# A nanobody against the chaperone DnaJ

Target, chaperone protein DnaJ from Candidatus Methanollivieraceae: MGNRRYEEIEKAAKVLGLHDTATMNEIKENYRKLMIRWHPDICRENQKKCEEMVREIAHAYRIIIDYCNNYEYSFRREDLKRARSYKEYEEWWHERFGDDPIWGEGNRRKNAEG

Starting nanobody, numbered sequentially along the chain: QVQLQESGGGLVQAGGSLRLSCAASGRTVSDFFMGWYRQAPGKERELVATITIFGTKLYADSVRGRFTIARDNAKNTVYLQMNSLNPEDTAVYYCNADNRWIVGRDSGNYWGQGTQVTVSS

Computed backbone of the complex, before any changes:
Amino acid sequence: MGNRRYEEIEKAAKVLGLHDTATMNEIKENYRKLMIRWHPDICRENQKKCEEMVREIAHAYRIIIDYCNNYEYSFRREDLKRARSYKEYEEWWHERFGDDPIWGEGNRRKNAEG
Amino acid sequence: QVQLQESGGGLVQAGGSLRLSCAASGRTVSDFFMGWYRQAPGKERELVATITIFGTKLYADSVRGRFTIARDNAKNTVYLQMNSLNPEDTAVYYCNADNRWIVGRDSGNYWGQGTQVTVSS
């Protein structure tokens, strides 16, 4: 049971053209591009094959979205500071606004922790 | 980027059976919609069977119930078992690997050189 679920998630990621990691924005964008590419008005393959590709893409998307919807996110500051998105956001924020951090890893410093 | 090598074609009497093999190299068959197409003289190439990433099998109406597609990931090979053959199945059969659902440079639609199947009687 557990191994089958991981295999389905891995297959779904392959179908959506995702790498080892992806943001929700990347997942949605890849899904949108693929649904357009295989739309019946654009697809120049056998009609049954085109329809099946659309079904595979939609099925993959449902699997990935279910995985994401059931993932437990932490909103504790320590965990947010370690998240990759927070690190990128904090660097963006520092470029524009200085030391008013929202999220980030605890490696920044010469400061309070030192 | 993927190379496909068909084998198993030949001459067979009506009612007989053949098993086509398609060995892939360079990439794994599990990364593609794998399929078989055929082209008879004077006709356009047509889909015979495909197996999807999730393992769904799709067949042309003319071969449903007689042909079976299978994928062996360990051997990186796709098969077409053809039973109850009739003369209208005579064609060159091509292996196909298609991952054009993805975006980018790893996307492609790849073909083997084909193998002749001739059904006599």
């Amino acid at each position: 049971m557990g191994n089958r679920r991981y295999e389905e998630i891995e297959k779904a990621a392959k179908v959506l053209g995702l790498h080892d990691t992806a943001t929700m924005n990347e997942i949605k964008e890849n899904y949108r591009k693929l649904m357009i590419r295989w739309h019946p008005d654009i697809c120049r393959e056998n009609q049954k094959k085109c329809e099946e590709m659309v079904r595979e893409i939609a099925h993959a998307y449902r699997i990935i979205i279910d995985y994401c919807n059931n993932y437990e996110y932490s909103f504790r500051r320590e965990d947010l500071k370690r998240a990759r998105s927070y690190k990128e956001y904090e660097e963006w924020w520092h470029e524009r606004f200085g030391d008013d951090p929202i999220w980030g890893e605890g490696n920044r410093r010469k400061n309070a922790e030192g | 980027q993927v190379q496909l090598q068909e084998s198993g074609g030949g001459l067979v009497q009506a009612g007989g059976s053949l098993r086509l093999s398609c060995a892939a190299s360079g990439r794994t068959v599990s990364d593609f919609f794998m399929g078989w197409y055929r082209q008879a003289p004077g006709k356009e190439r047509e889909l015979v069977a495909t197996i999807t990433i999730f393992g769904t099998k799709l067949y042309a109406d003319s071969v449903r119930g007689r042909f079976t597609i299978a994928r062996d990931n360990a051997k990186n090979t796709v098969y077409l078992q053809m039973n109850s053959l009739n003369p209208e199945d005579t064609a060159v059969y091509y292996c196909n690997a298609d991952n054009r659902w993805i975006v980018g440079r790893d996307s492609g639609n790849y073909w083997g050189q084909g193998t002749q199947v001739t059904v006599s009687s």

Every binding outcome here was judged from predicted structures, so both are computed rather than measured.

## The flanks of CDR3 and the aromatics of CDR1 and CDR2

Trial 1. Introducing D98->N into the binder's CDR3 greatly decreased its predicted affinity. D98 had formed a salt bridge with target K49, while lying near the like-charged target E45. The variant could not be placed reliably, suggesting that the salt bridge was worth more than relief from the repulsion.

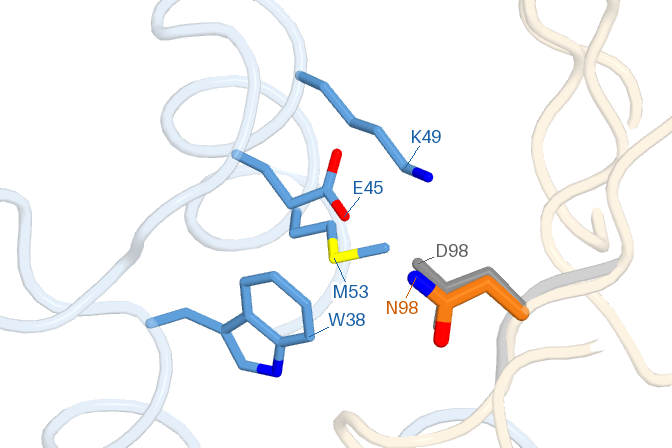
D98->N overlaid on the earlier pose near target E45 and K49, with the old side chain gray, the new one orange and target residues blue. Each close-up shows one of several predicted models, with close polar atoms joined by dashes; the text counts only contacts that most of the models share.

Trial 2. The CDR2 variant F54->L, set against the incumbent (still the starting design), was predicted to bind far more weakly. F54 had packed against target K11, A12, V15, E56, H59, A60 and I63. Leucine gave no dependable pose, perhaps because this design relied on the ring's broad coverage.

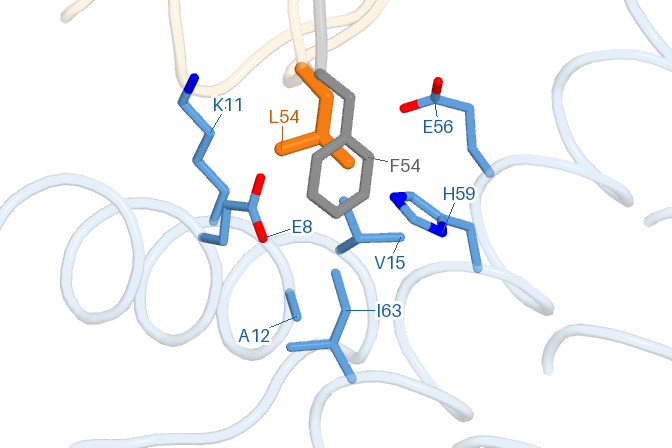
F54->L overlaid on the earlier pose near target V15, E56 and H59.

Trial 3. Predicted binding after N109->H in CDR3 was far worse than the incumbent's. N109 had only grazed target E45, and the variant's placement was uncertain. So marginal a contact did not explain the loss.

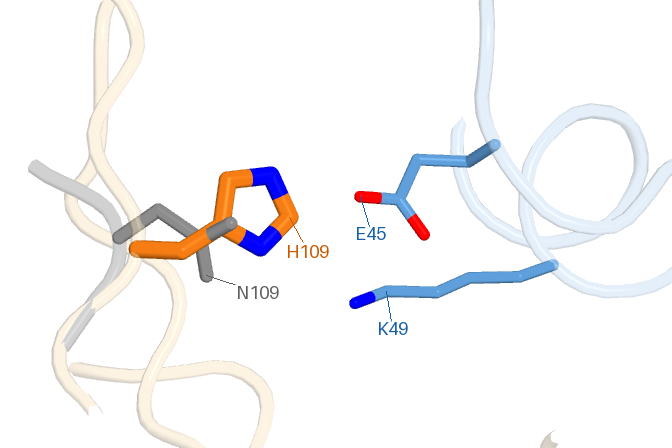
N109->H overlaid on the earlier pose near target E45 and K49.

Trial 4. Introducing F33->Y in CDR1, with F54->I and L58->M in CDR2, sharply lowered predicted affinity. F33 had rested on target M53 and E56, L58 on target K48 and K49, and F54 on its broad patch. No reliable pose emerged, and no single change could be blamed.

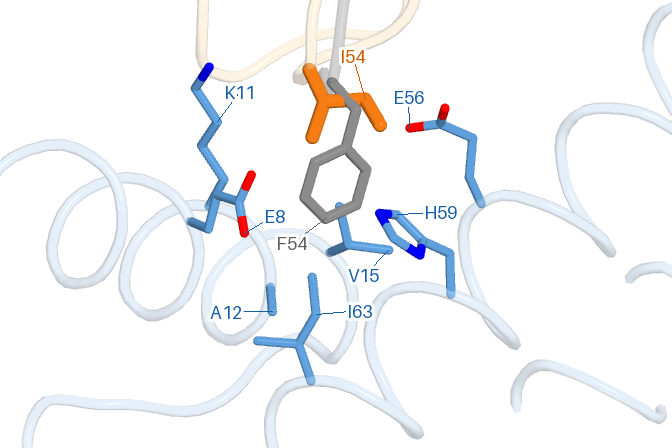
F54->I overlaid on the earlier pose near target V15, E56 and I63.

## The middle of CDR3, with CDR1

Trial 5. The CDR3 variant W101->L was predicted to bind more tightly than the incumbent. Tryptophan had packed on target V15 and W38 and hydrogen-bonded to that valine's backbone. Leucine gave up the bond but lay against target V15, M53 and I57, a greasy cluster that plausibly suited it. Binder D98 also escaped its close approach to target E45. This variant became the incumbent.

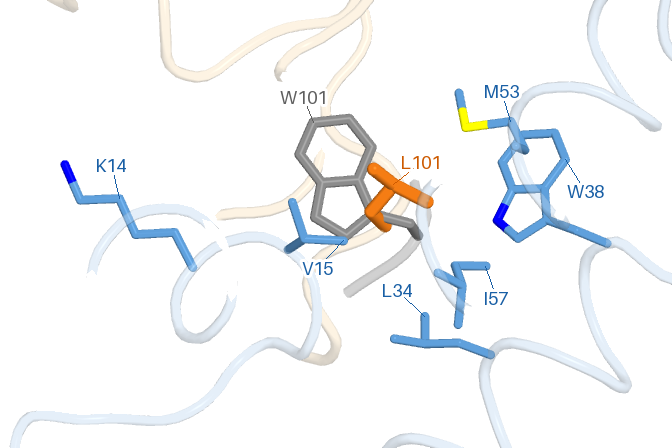
W101->L among target V15, W38, M53 and I57.

Trial 6. Modelled binding after F33->A, R100->I and I102->T was better than the incumbent's. R100 had made a salt bridge with target E45 but sat near the positive target R37 and K49. Isoleucine shed those charge interactions and packed on target V15 and W38, which may have suited this spot better.

A33 kept only a faint contact with target M53, while T102 gained a backbone hydrogen bond to target R37. Binder S30 and Y37 gained hydrogen bonds to target K14 and E45, respectively. Credit could not be divided, and all three changes were carried forward.

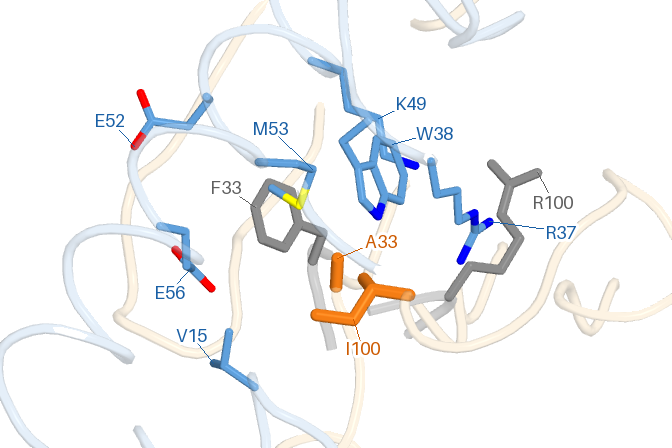
R100->I and F33->A near target V15, R37, W38 and M53.

Trial 7. Introducing D31->W in CDR1, N96->E at the base of CDR3 and T102->W greatly reduced predicted affinity. W31 replaced a salt bridge to target K14 with packing. E96 gained a salt bridge to target K49 but approached the negative target E45, and W102 kept the backbone bond to target R37. The hydrogen bonds from binder S30 to target K14 and binder Y37 to target E45 vanished. Poorer polar pairing may have contributed, though no change was isolated.

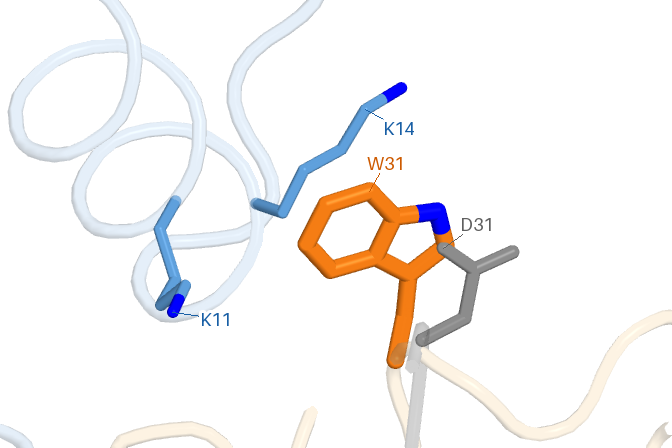
D31->W beside target K11 and K14.

Trial 8. The CDR3 variant G104->Q and the incumbent were predicted to bind about equally. Neither residue touched the target consistently, which probably explained the tolerance. Binder A33 packed a little more on target M53, and the change was not kept.

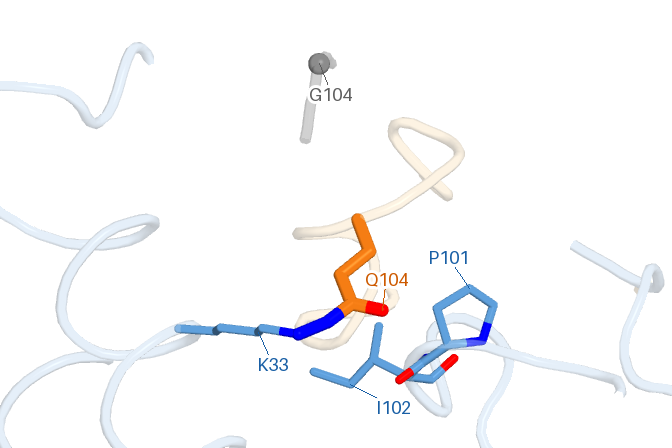
G104->Q, with the old binder overlaid on the new pose, near the target's K33, P101 and I102.

## CDR2 and position 101

Trial 9. Predicted binding after F54->L was on par with the incumbent's. Leucine retained packing on target K11, V15 and E56 and the backbone bond to E56, but lost target A12, H59, A60 and I63. The same change had been very costly in trial 2, so the intervening changes had apparently made the binder less dependent on this ring. F54 stayed.

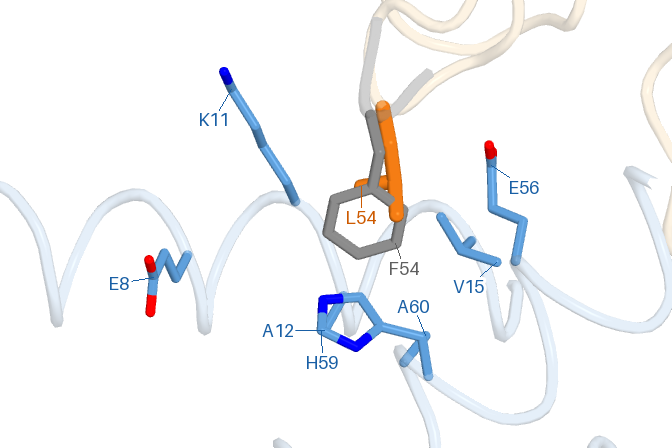
F54->L near target K11, V15, E56 and H59.

Trial 10. Introducing L101->Y increased predicted affinity. In the incumbent, L101 had by now shifted to target G17 and L34. Tyrosine packed on target G17 and N30, a more polar setting that may have favored a hydroxyl-bearing ring. Binder I53 also gained packing on target K11 and K14. Y101 was carried forward.

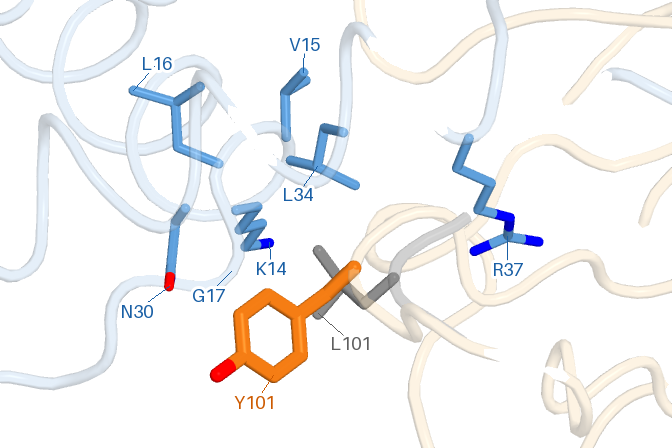
L101->Y near target G17, N30 and L34.

Trial 11. The CDR2 variant T50->Q was predicted to bind more weakly than the incumbent. Threonine had just brushed target K49, whereas glutamine packed against it. However, binder Y37 lost its hydrogen bond to target E45, so the longer side chain may have disturbed the neighboring polar contacts.

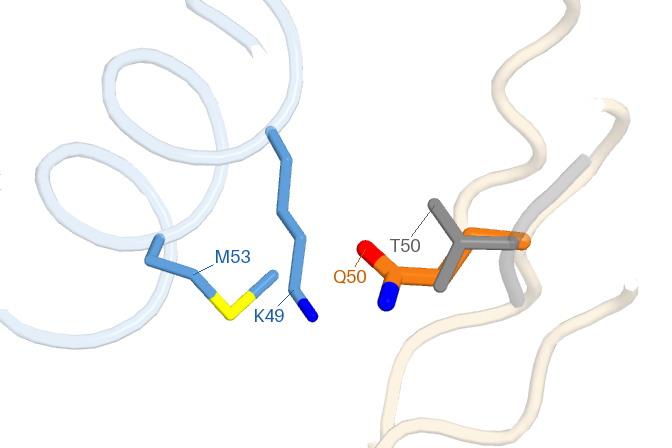
T50->Q beside target K49 and M53.

## Position 100 and the surrounding loops

Trial 12. Modelled binding after T52->Y in CDR2, with I100->L and S107->T in CDR3, was far worse than the incumbent's. Y52 added packing on target E52 but lost threonine's hydrogen bond to target E56. L100 kept target M53 and the backbone bond to target R37, but left target W38. T107 lost a faint contact with target R37. The missing E56 bond and W38 packing were both plausible causes.

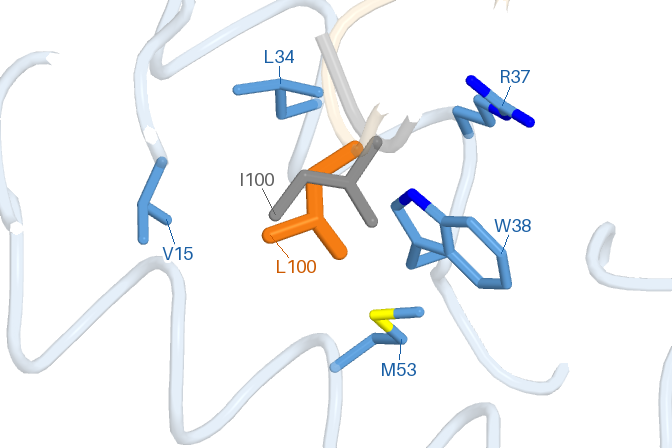
I100->L near target R37, W38 and M53.

Trial 13. Introducing I100->Y left predicted affinity about unchanged. Isoleucine had packed on target W38 and M53. Tyrosine packed on target V15, M53 and E56, hydrogen-bonded to E56, and moved its backbone bond from target R37 to W38. Meanwhile, binder I53 lost its backbone bond to target E56. Gains and losses seemed to cancel, and I100 stayed.

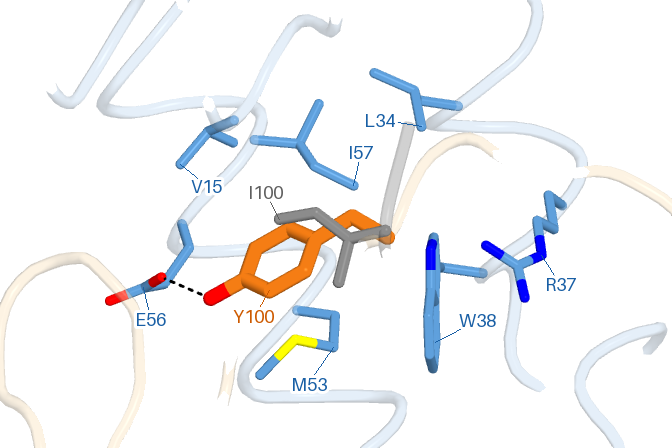
I100->Y near target V15, W38, M53 and E56.

Trial 14. The variant with A33->F, K57->L in CDR2 and I100->R was predicted to bind far more weakly than the incumbent. F33 regained packing on target E52, M53 and E56, while position 57 stayed clear of the target. R100 recovered its salt bridge to target E45, along with its repulsive approach to target K49. Binder S30 and Y37 lost their bonds to target K14 and E45. This largely mirrored trial 6, supporting A33 and I100 as a pair without separating them.

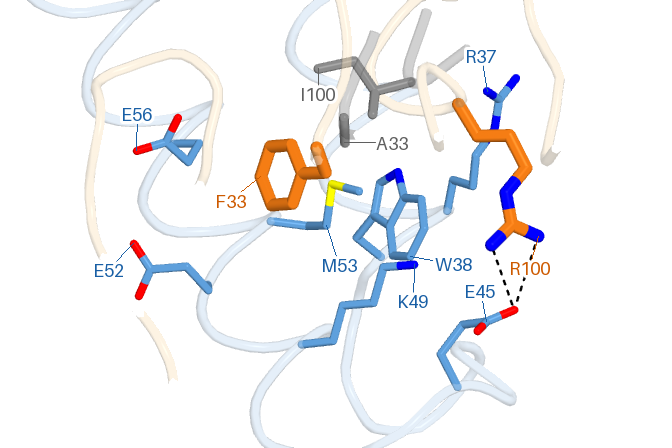
I100->R and A33->F near target W38, E45, K49 and M53.

Trial 15. Predicted binding after I53->A and Y59->P in CDR2, plus I100->P, was far below the incumbent's. I53 had packed on target K11, K14 and V15 and made a backbone bond to target E56, whereas alanine made only glancing contacts. P59 lost a light contact with target K48. P100, which has no backbone NH, lost the bond to target R37 and the packing on target W38 and M53. Weakening two loops together probably accounted for the drop.

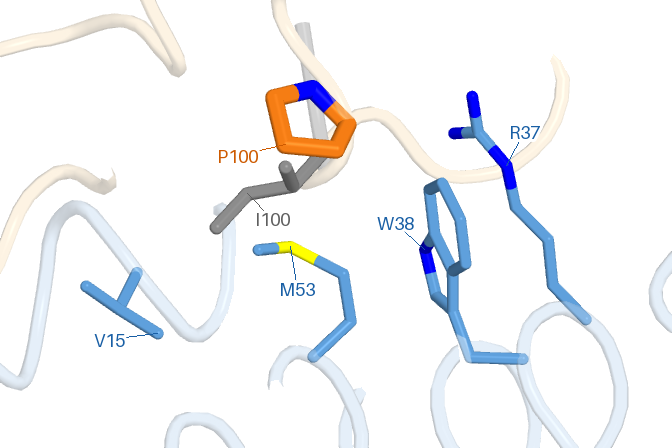
I100->P near target V15, R37, W38 and M53.

Trial 16. Introducing N99->T, I100->S and Y101->W into CDR3 decreased predicted affinity. T99 lost the backbone bond to target R37, while S100 kept its own but no longer packed on target W38 and M53. W101 took over that packing, leaving target G17 and N30. The tryptophan may have compensated only partly for the small serine, but the three effects were inseparable.

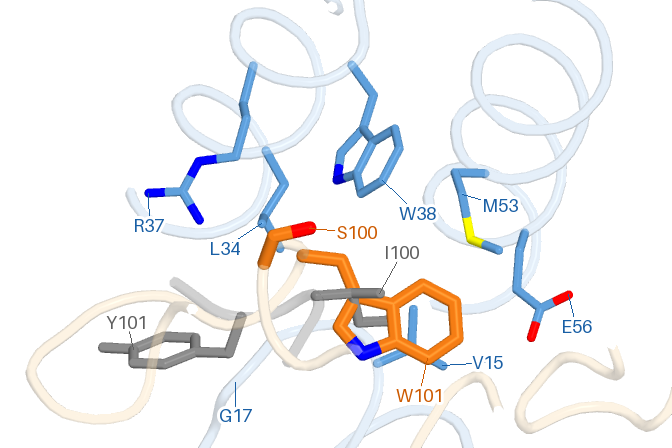
Y101->W and I100->S near target G17, R37, W38 and M53.

## The whole interface

The best design was that of trial 10, carrying F33->A, R100->I, W101->Y and I102->T relative to the start. It had a confidently modelled interface and was predicted to bind far better than the starting nanobody.

Final sequence: QVQLQESGGGLVQAGGSLRLSCAASGRTVSDFAMGWYRQAPGKERELVATITIFGTKLYADSVRGRFTIARDNAKNTVYLQMNSLNPEDTAVYYCNADNIYTVGRDSGNYWGQGTQVTVSS

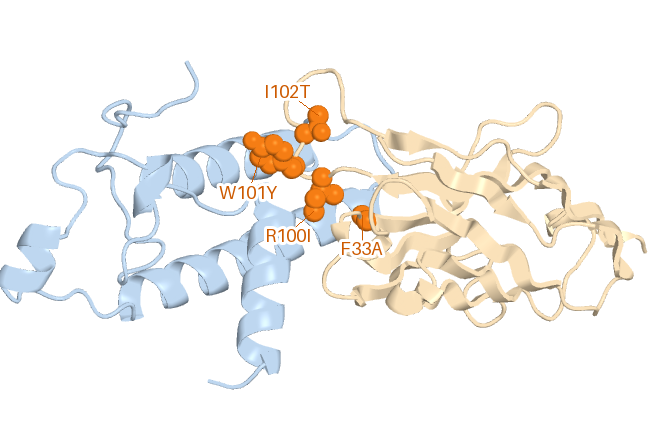
The final complex, with the target pale blue, the binder pale orange and the side chains that differ from the start as orange spheres.

The predictions favored uncharged bulk at binder position 100, where isoleucine covered target W38 and M53 and tyrosine did about as well. They favored tyrosine over leucine at 101, against target G17 and N30, and a small residue at 33 alongside I100. In the best design, the backbone of binder residues 99, 100 and 102 held target R37. In CDR2, I53 and F54 covered the patch around target K11 and V15, and T52 hydrogen-bonded to target E56. Leucine sufficed at 54 only in the later background.

Around this packing, the predictions favored acidic partners for the target's basic residues: binder D98 for target R37 and K49, and binder D31 for target K14. The hydrogen bonds from binder S30 to target K14 and binder Y37 to target E45 were repeatedly lost in poorer variants.

The predictions argued against neutralizing D98, lengthening T50 to glutamine or placing histidine at 109, although the D98 and N109 changes were tried only in the starting design. Less certainly, because they came in combinations, they disfavored arginine, proline, serine or leucine at 100, alanine at 53, and bulky rings at 31 or 52 that displaced polar contacts.